# Designing a minibinder against microsporidian tRNA-specific adenosine deaminase 2

Target sequence: MHKIFLEEAYKEAIKALQEQEVPVGCVIVQNKQILSRSHNLTNKLHDPLAHAEINGLRELLQQSQITDDLTFYITCEPCIMCLGILNRIKARIYYGCKNIIFGGITILETPSDSHFIEDKRCYEILQKFYSNENEFAPEEKRKKKNNRNNGVPL

Starting binder: LEEVVKEYLDFVEDNYSPFSQVFLTAQLVGALDSSKDPEKGVRKLLDIVQDLVDDGVDPDDVPNLHGIRN

Backbone model:
Amino acid sequence: MHKIFLEEAYKEAIKALQEQEVPVGCVIVQNKQILSRSHNLTNKLHDPLAHAEINGLRELLQQSQITDDLTFYITCEPCIMCLGILNRIKARIYYGCKNIIFGGITILETPSDSHFIEDKRCYEILQKFYSNENEFAPEEKRKKKNNRNNGVPL
Amino acid sequence: LEEVVKEYLDFVEDNYSPFSQVFLTAQLVGALDSSKDPEKGVRKLLDIVQDLVDDGVDPDDVPNLHGIRN
């Protein structure tokens, strides 16, 4: 069951990649029903806070659907900010790869109702985005991304 | 605690674009809110933002970093 929803989140990550966004996807579930499908929009919206889970949460807020029984399936571990927000609404979290830079669980060991279901595709799609091998990126952005061994932009 | 928070905010102001400063301030709030040891949490966050500058990360790109630095 959880892997099915994480697969749906991964499909959102693919959409983000095709739109030249960081390929992180999220689905929000209640009673085995998907209430929201979202992905990262930081670049399109020019919004530094527009991570996948925030976009999904905003969608539910607009529909007055926030409750204390929501489950978030996120392809990448939520950052410190996002984890704090999800904890405040008592969300359950499943994530597919670790976030070793700003991950709230990995970096701060923040107590949470979170569960790691490793899916290497969630990591690999991020690697693809950070390399100059992203066939959907504009030609200008495909230069200078090969300077390290882990794909972090300069 | 107040001293490390000021150190963090001063460093972020001096080294990052306004776009990234919004993100990094939100990370600080998250660390203060959810860490069992806020001073240690903020110190870890300070180490991260210092390391990113040392590694030459684009000061405008920090909100797009999702943890594949190995």

All structures and outcomes below come from a structure prediction model and may not match real binding.

Trial 1. His66Tyr gives a better predicted binder and becomes the baseline. In this binder loop, histidine packs against the target's Val22, Val24, His51 and Leu126. Tyrosine keeps those contacts, reaches Cys76 and Asn99, and hydrogen-bonds to Asn40 and His51, while its backbone pairs with that of Ile100. The longer, hydroxyl-tipped ring probably fills the pocket and satisfies its polar groups, outweighing a lost contact between binder Lys36 and target Pro111.

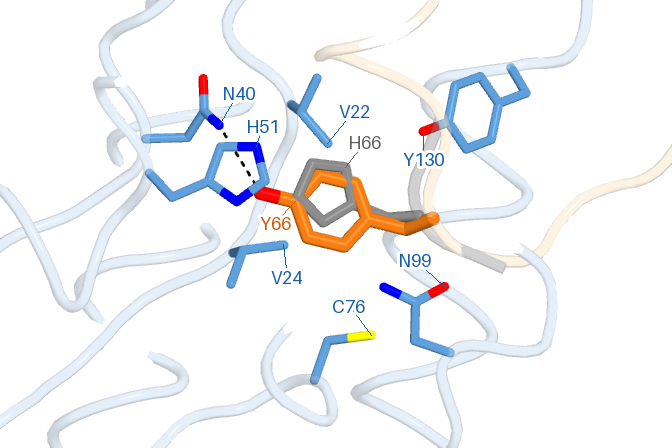
His66Tyr among target Val22, Val24, Asn40 and His51, with the old side chain gray, the new one orange and target residues blue. Throughout, dashed lines are the polar contacts of just the one model drawn; the discussion ignores those that don't recur across predictions.

Trial 2. Phe19Trp/Leu45Phe/Asn64Tyr/Arg69Met makes a far poorer predicted binder. In the binder's loop, Tyr64 gives up asparagine's hydrogen bonds to target Thr42 and Asn43. The pose shifts, and although Phe45 touches more of the target, its helix 3 neighbors Ile48 and Leu52 leave target Phe102. Added bulk may disturb the fit, but no single mutation can be blamed.

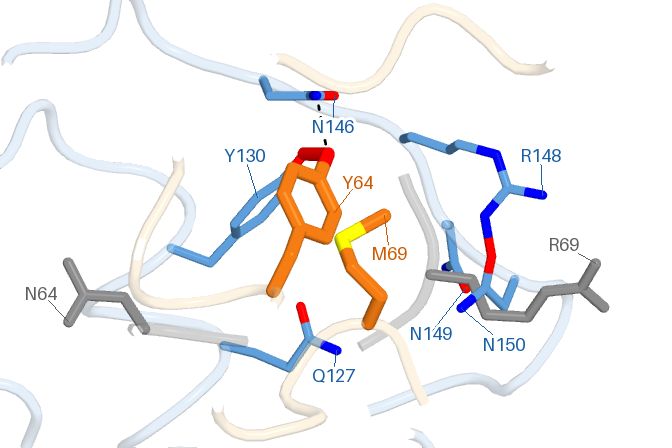
Asn64Tyr/Arg69Met near target Gln127 and Tyr130, with the old binder superimposed on the new pose.

Trial 3. With Gln27Tyr, the design is a far poorer predicted binder. From helix 2, glutamine hydrogen-bonds to the backbone of target Ile80 and Met81. Tyrosine packs against both but makes neither bond, and binder Leu24 loses target Phe102. Extra packing apparently cannot replace a well-placed amide.

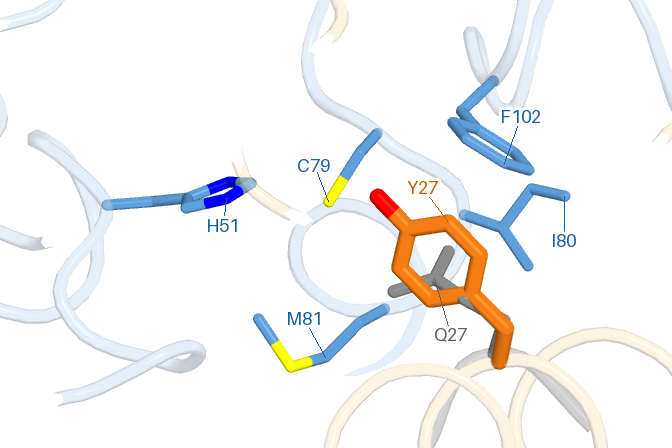
Gln27Tyr beside target Cys79, Ile80, Met81 and Phe102.

Trial 4. Ser34Asp yields a poorer predicted binder. Both side chains rest against target Thr110 from helix 2, so the contacts do not explain the drop. The cost of partly burying a charge is one possibility.

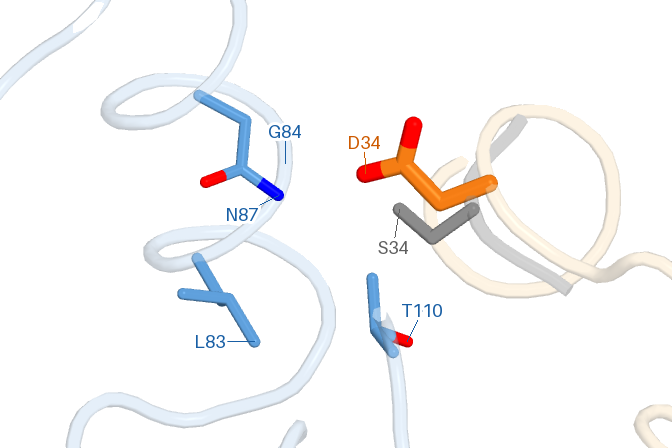
Ser34Asp near target Gly84, Asn87 and Thr110.

Trial 5. Phe19Tyr leaves predicted binding about the same, and the baseline stands. Either ring on helix 2 packs against target His46, Asp47 and Pro48. The hydroxyl adds a hydrogen bond to the backbone of Thr42, which may only repay the cost of shedding water.

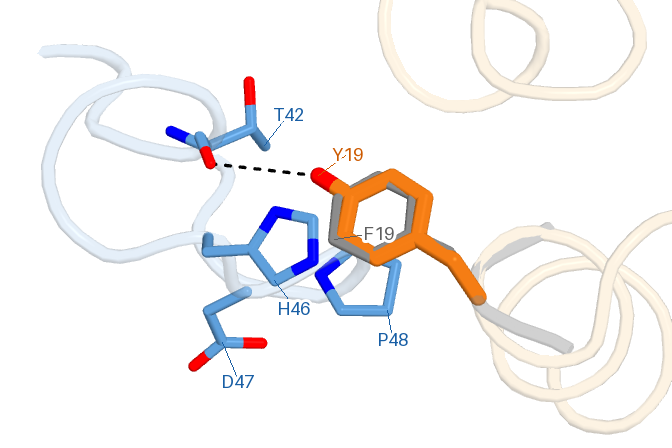
Phe19Tyr with target Thr42, His46, Asp47 and Pro48.

Trial 6. Val22Ile/Gly30Ala/Asp33Glu/Ser34Thr produces a better predicted binder, and all four helix 2 mutations enter the baseline. Ala30 packs on target Ile80 and Met81, where glycine only grazed Ile80, and Thr34 adds a hydrogen bond to Thr110. Ile22 retains the contacts with Pro48 and Leu49, and Glu33 the salt bridge to Arg88. These modest enlargements plausibly tighten the fit, and alanine suits a helix better than glycine, but the credit belongs to the group.

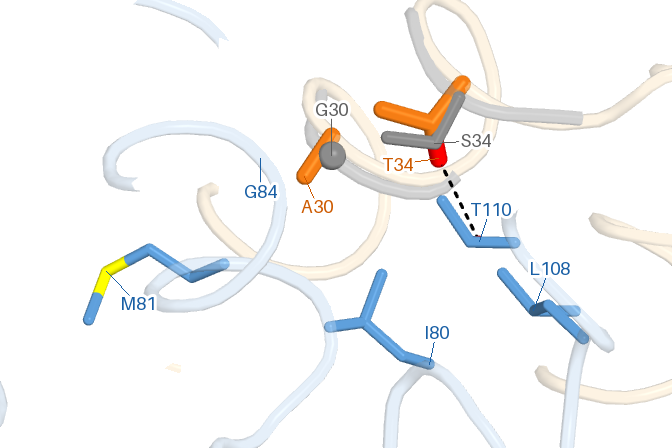
Ser34Thr/Gly30Ala facing target Ile80, Met81 and Thr110.

Trial 7. Ile68Val is neither a better nor a poorer predicted binder, and is not kept. Near the binder's C-terminus, isoleucine lies against target Tyr123, Leu126, Gln127 and Tyr130. Valine loses this packing and forms a backbone hydrogen bond with Gly151, suggesting that the tail has more than one acceptable placement.

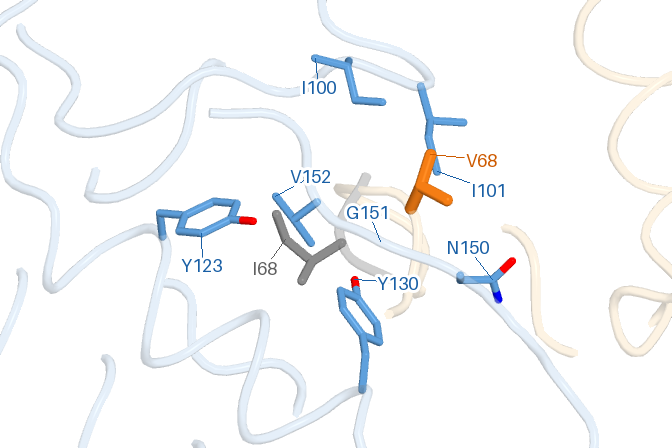
Ile68Val near target Tyr123, Tyr130 and Gly151.

Trial 8. Asp55His/Val57Gly/Leu65Arg/Asn70Met results in a poorer predicted binder. Binder positions 55 and 57 have no lasting target contact before or after. In the loop, Arg65 gains a salt bridge to target Glu133, but Met70 loses asparagine's hydrogen bond to Ser131. The new charge pair may be too exposed to offset that loss or the flexibility glycine brings.

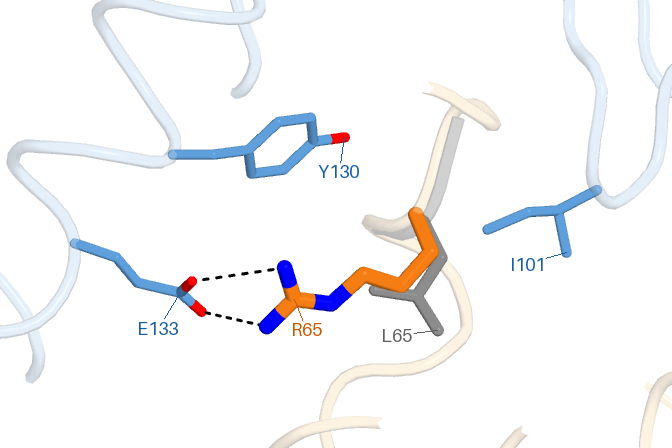
Leu65Arg with target Ile101, Tyr130 and Glu133.

Trial 9. Phe19Met/Ile22Thr/Gln27Lys/Asp55Arg is a far poorer predicted binder. Along helix 2, Met19 loses target Asp47, Thr22 loses Leu49, and Lys27 lacks glutamine's bonds to the Ile80 and Met81 backbone. Arg55 gains a contact with Leu154. The loss at position 27 echoes trial 3 and is a likely contributor, though it is not isolated here.

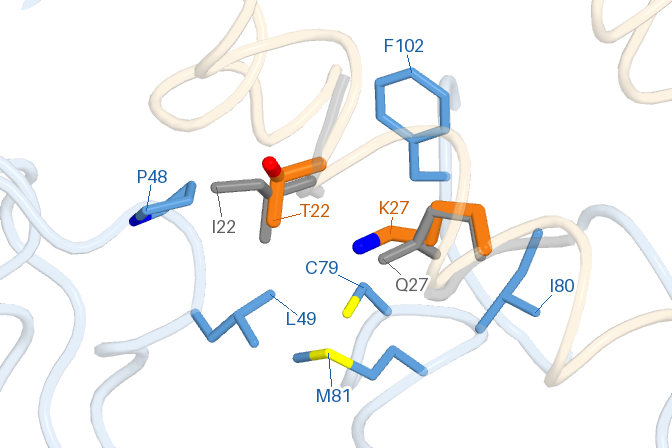
Gln27Lys/Ile22Thr near target Pro48, Leu49, Ile80 and Met81.

Trial 10. Ile22Leu/Lys36Met/Tyr66Trp/Asn70Asp also gives a far poorer predicted binder. Trp66 occupies tyrosine's pocket without the hydrogen bonds to target Asn40 and His51. Leu22 loses Leu49 and Asp70 loses Ser131, while Met36 touches Pro111 as lysine does. Together with trial 1, this suggests that the pocket rewards the hydroxyl more than ring size, although the other mutations may contribute.

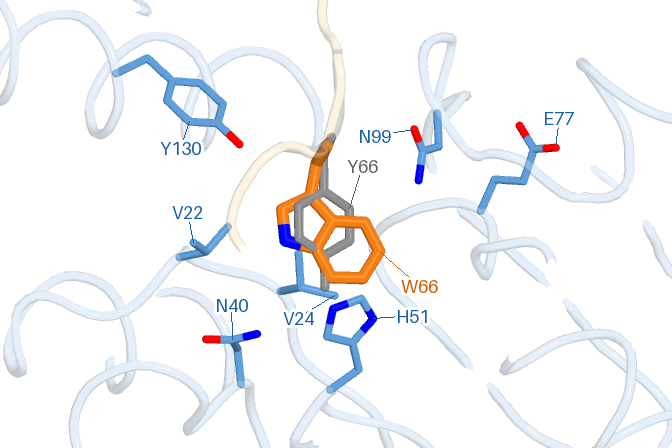
Tyr66Trp among target Val22, Val24, Asn40 and His51.

Trial 11. Phe23Tyr/Leu24Lys/Pro63Val/Leu65Val makes a far poorer predicted binder. The model cannot place it reliably, so its contacts are unknown. In the baseline, Phe23 and Leu24 on helix 2 cover target Phe102, and loop residue Pro63 sits against Pro48. Putting polar groups into that hydrophobic contact, or losing proline's rigidity, could be responsible.

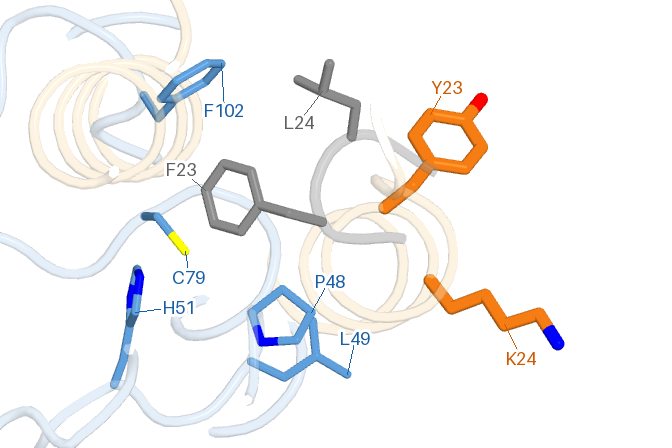
Phe23Tyr/Leu24Lys near target His51 and Phe102, with the variant superimposed on the earlier design's pose.

Trial 12. With Ile22Leu/Leu45Phe/Leu65Ile/Tyr66Trp, the design is a far poorer predicted binder. Phe45 extends to target Ile107 and Leu108, and Ile65 settles against Ile101. However, Trp66 again lacks the bonds to Asn40 and His51, Leu22 again misses Leu49, and binder Thr34 loses its bond to Thr110. New hydrophobic contacts seem not to compensate for these losses.

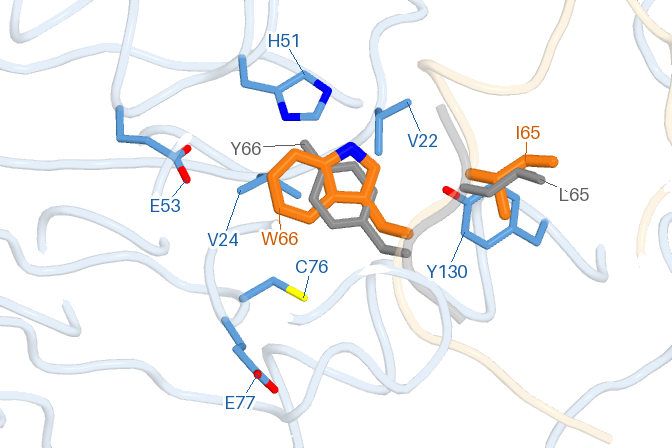
Tyr66Trp/Leu65Ile near target Val22, Val24, His51 and Tyr130.

Trial 13. Phe23Tyr/Glu33Gln/Asn64Ala/Ile68Val yields a far poorer predicted binder. Neutral Gln33 forfeits the salt bridge to target Arg88, and Ala64 cannot make asparagine's bonds to Thr42 and Asn43. Tyr23 adds contact with Pro48, while Val68 keeps isoleucine's packing except on Tyr130. Since Ile68Val alone is tolerated, the lost polar links are likelier causes, though Tyr23 cannot be excluded.

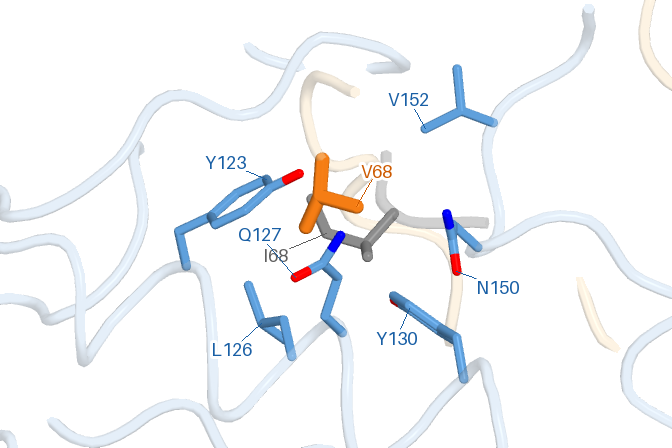
Ile68Val beside target Tyr123, Leu126, Gln127 and Tyr130.

Trial 14. Asp14Glu leaves predicted binding essentially unchanged and is not adopted. This helix 1 position has no persistent target contact with either residue, and the charge is conserved.

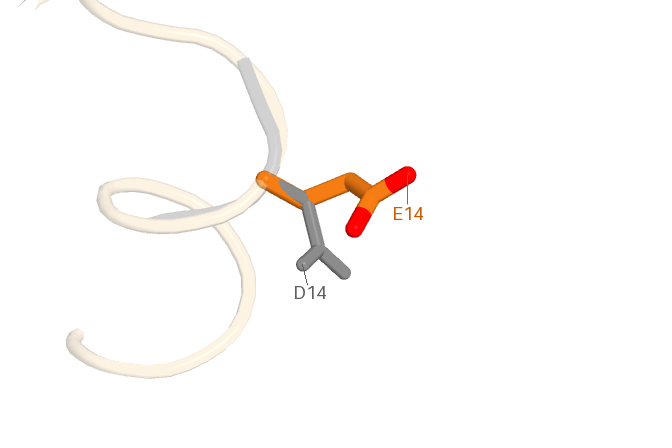
Asp14Glu, with no target residue near enough to draw.

Trial 15. Ile48Glu gives a poorer predicted binder. From helix 3, isoleucine packs against target Ile101, Phe102 and Ile107, whereas glutamate keeps only Ile101. Binder Leu45 also loses target Ile80. A carboxylate is probably ill suited to this nonpolar patch.

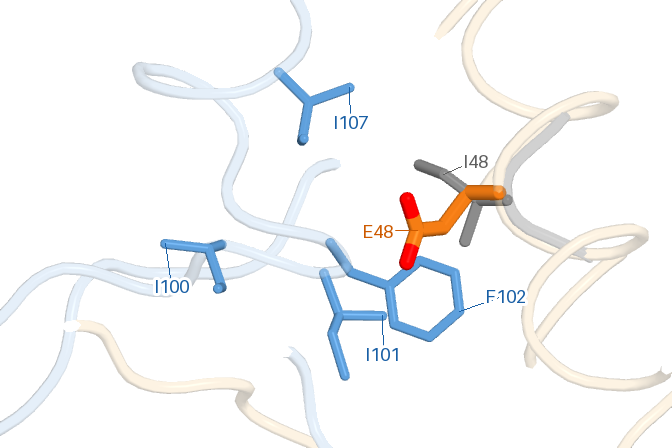
Ile48Glu facing target Ile101, Phe102 and Ile107.

Trial 16. Asp54Glu is about as good a predicted binder as the baseline, which stays in place. Neither acid engages the target from this helix 3 position, so little change is expected.

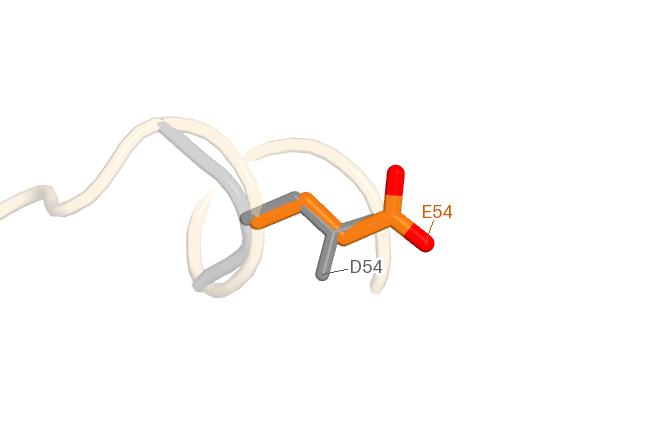
Asp54Glu, with no target residue close enough to show.

The best design is the baseline from trial 6, carrying Val22Ile/Gly30Ala/Asp33Glu/Ser34Thr/His66Tyr. It is a far better predicted binder than the start, and its interface is modelled with confidence.

Final binder: LEEVVKEYLDFVEDNYSPFSQIFLTAQLVAALETSKDPEKGVRKLLDIVQDLVDDGVDPDDVPNLYGIRN

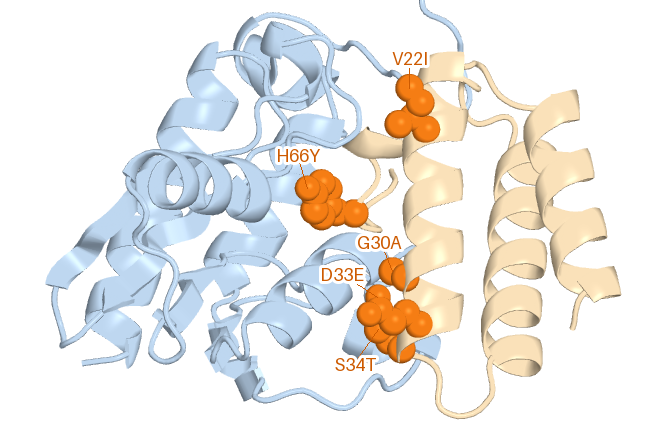
The final complex, with the target pale blue, the binder pale orange and side chains that differ from the start as orange spheres.

For this target, the predictions favor hydrophobic packing held in place by specific polar contacts. Binder Phe23, Leu24, Leu45, Ile48, Leu52 and Val62 gather around target Phe102, while Phe19, Ile22 and Pro63 cover the loop around Pro48. Position 19 accepts phenylalanine or tyrosine, and position 68 isoleucine or valine.

The clearest single-mutation evidence favors tyrosine at binder position 66, bonding to target Asn40 and His51, and glutamine at 27, bonding to the Ile80 and Met81 backbone. Evidence from combined mutations supports alanine at 30 against Ile80 and Met81, an acid at 33 opposite Arg88, threonine at 34 beside Thr110, and asparagine at 64 for Thr42 and Asn43.

The predictions disfavor acids at binder positions 34 and 48, and exchanging hydrogen-bonding side chains for bulkier rings that cannot make the same bonds. Conservative swaps away from the interface, as at 14 and 54, offer no expected gain.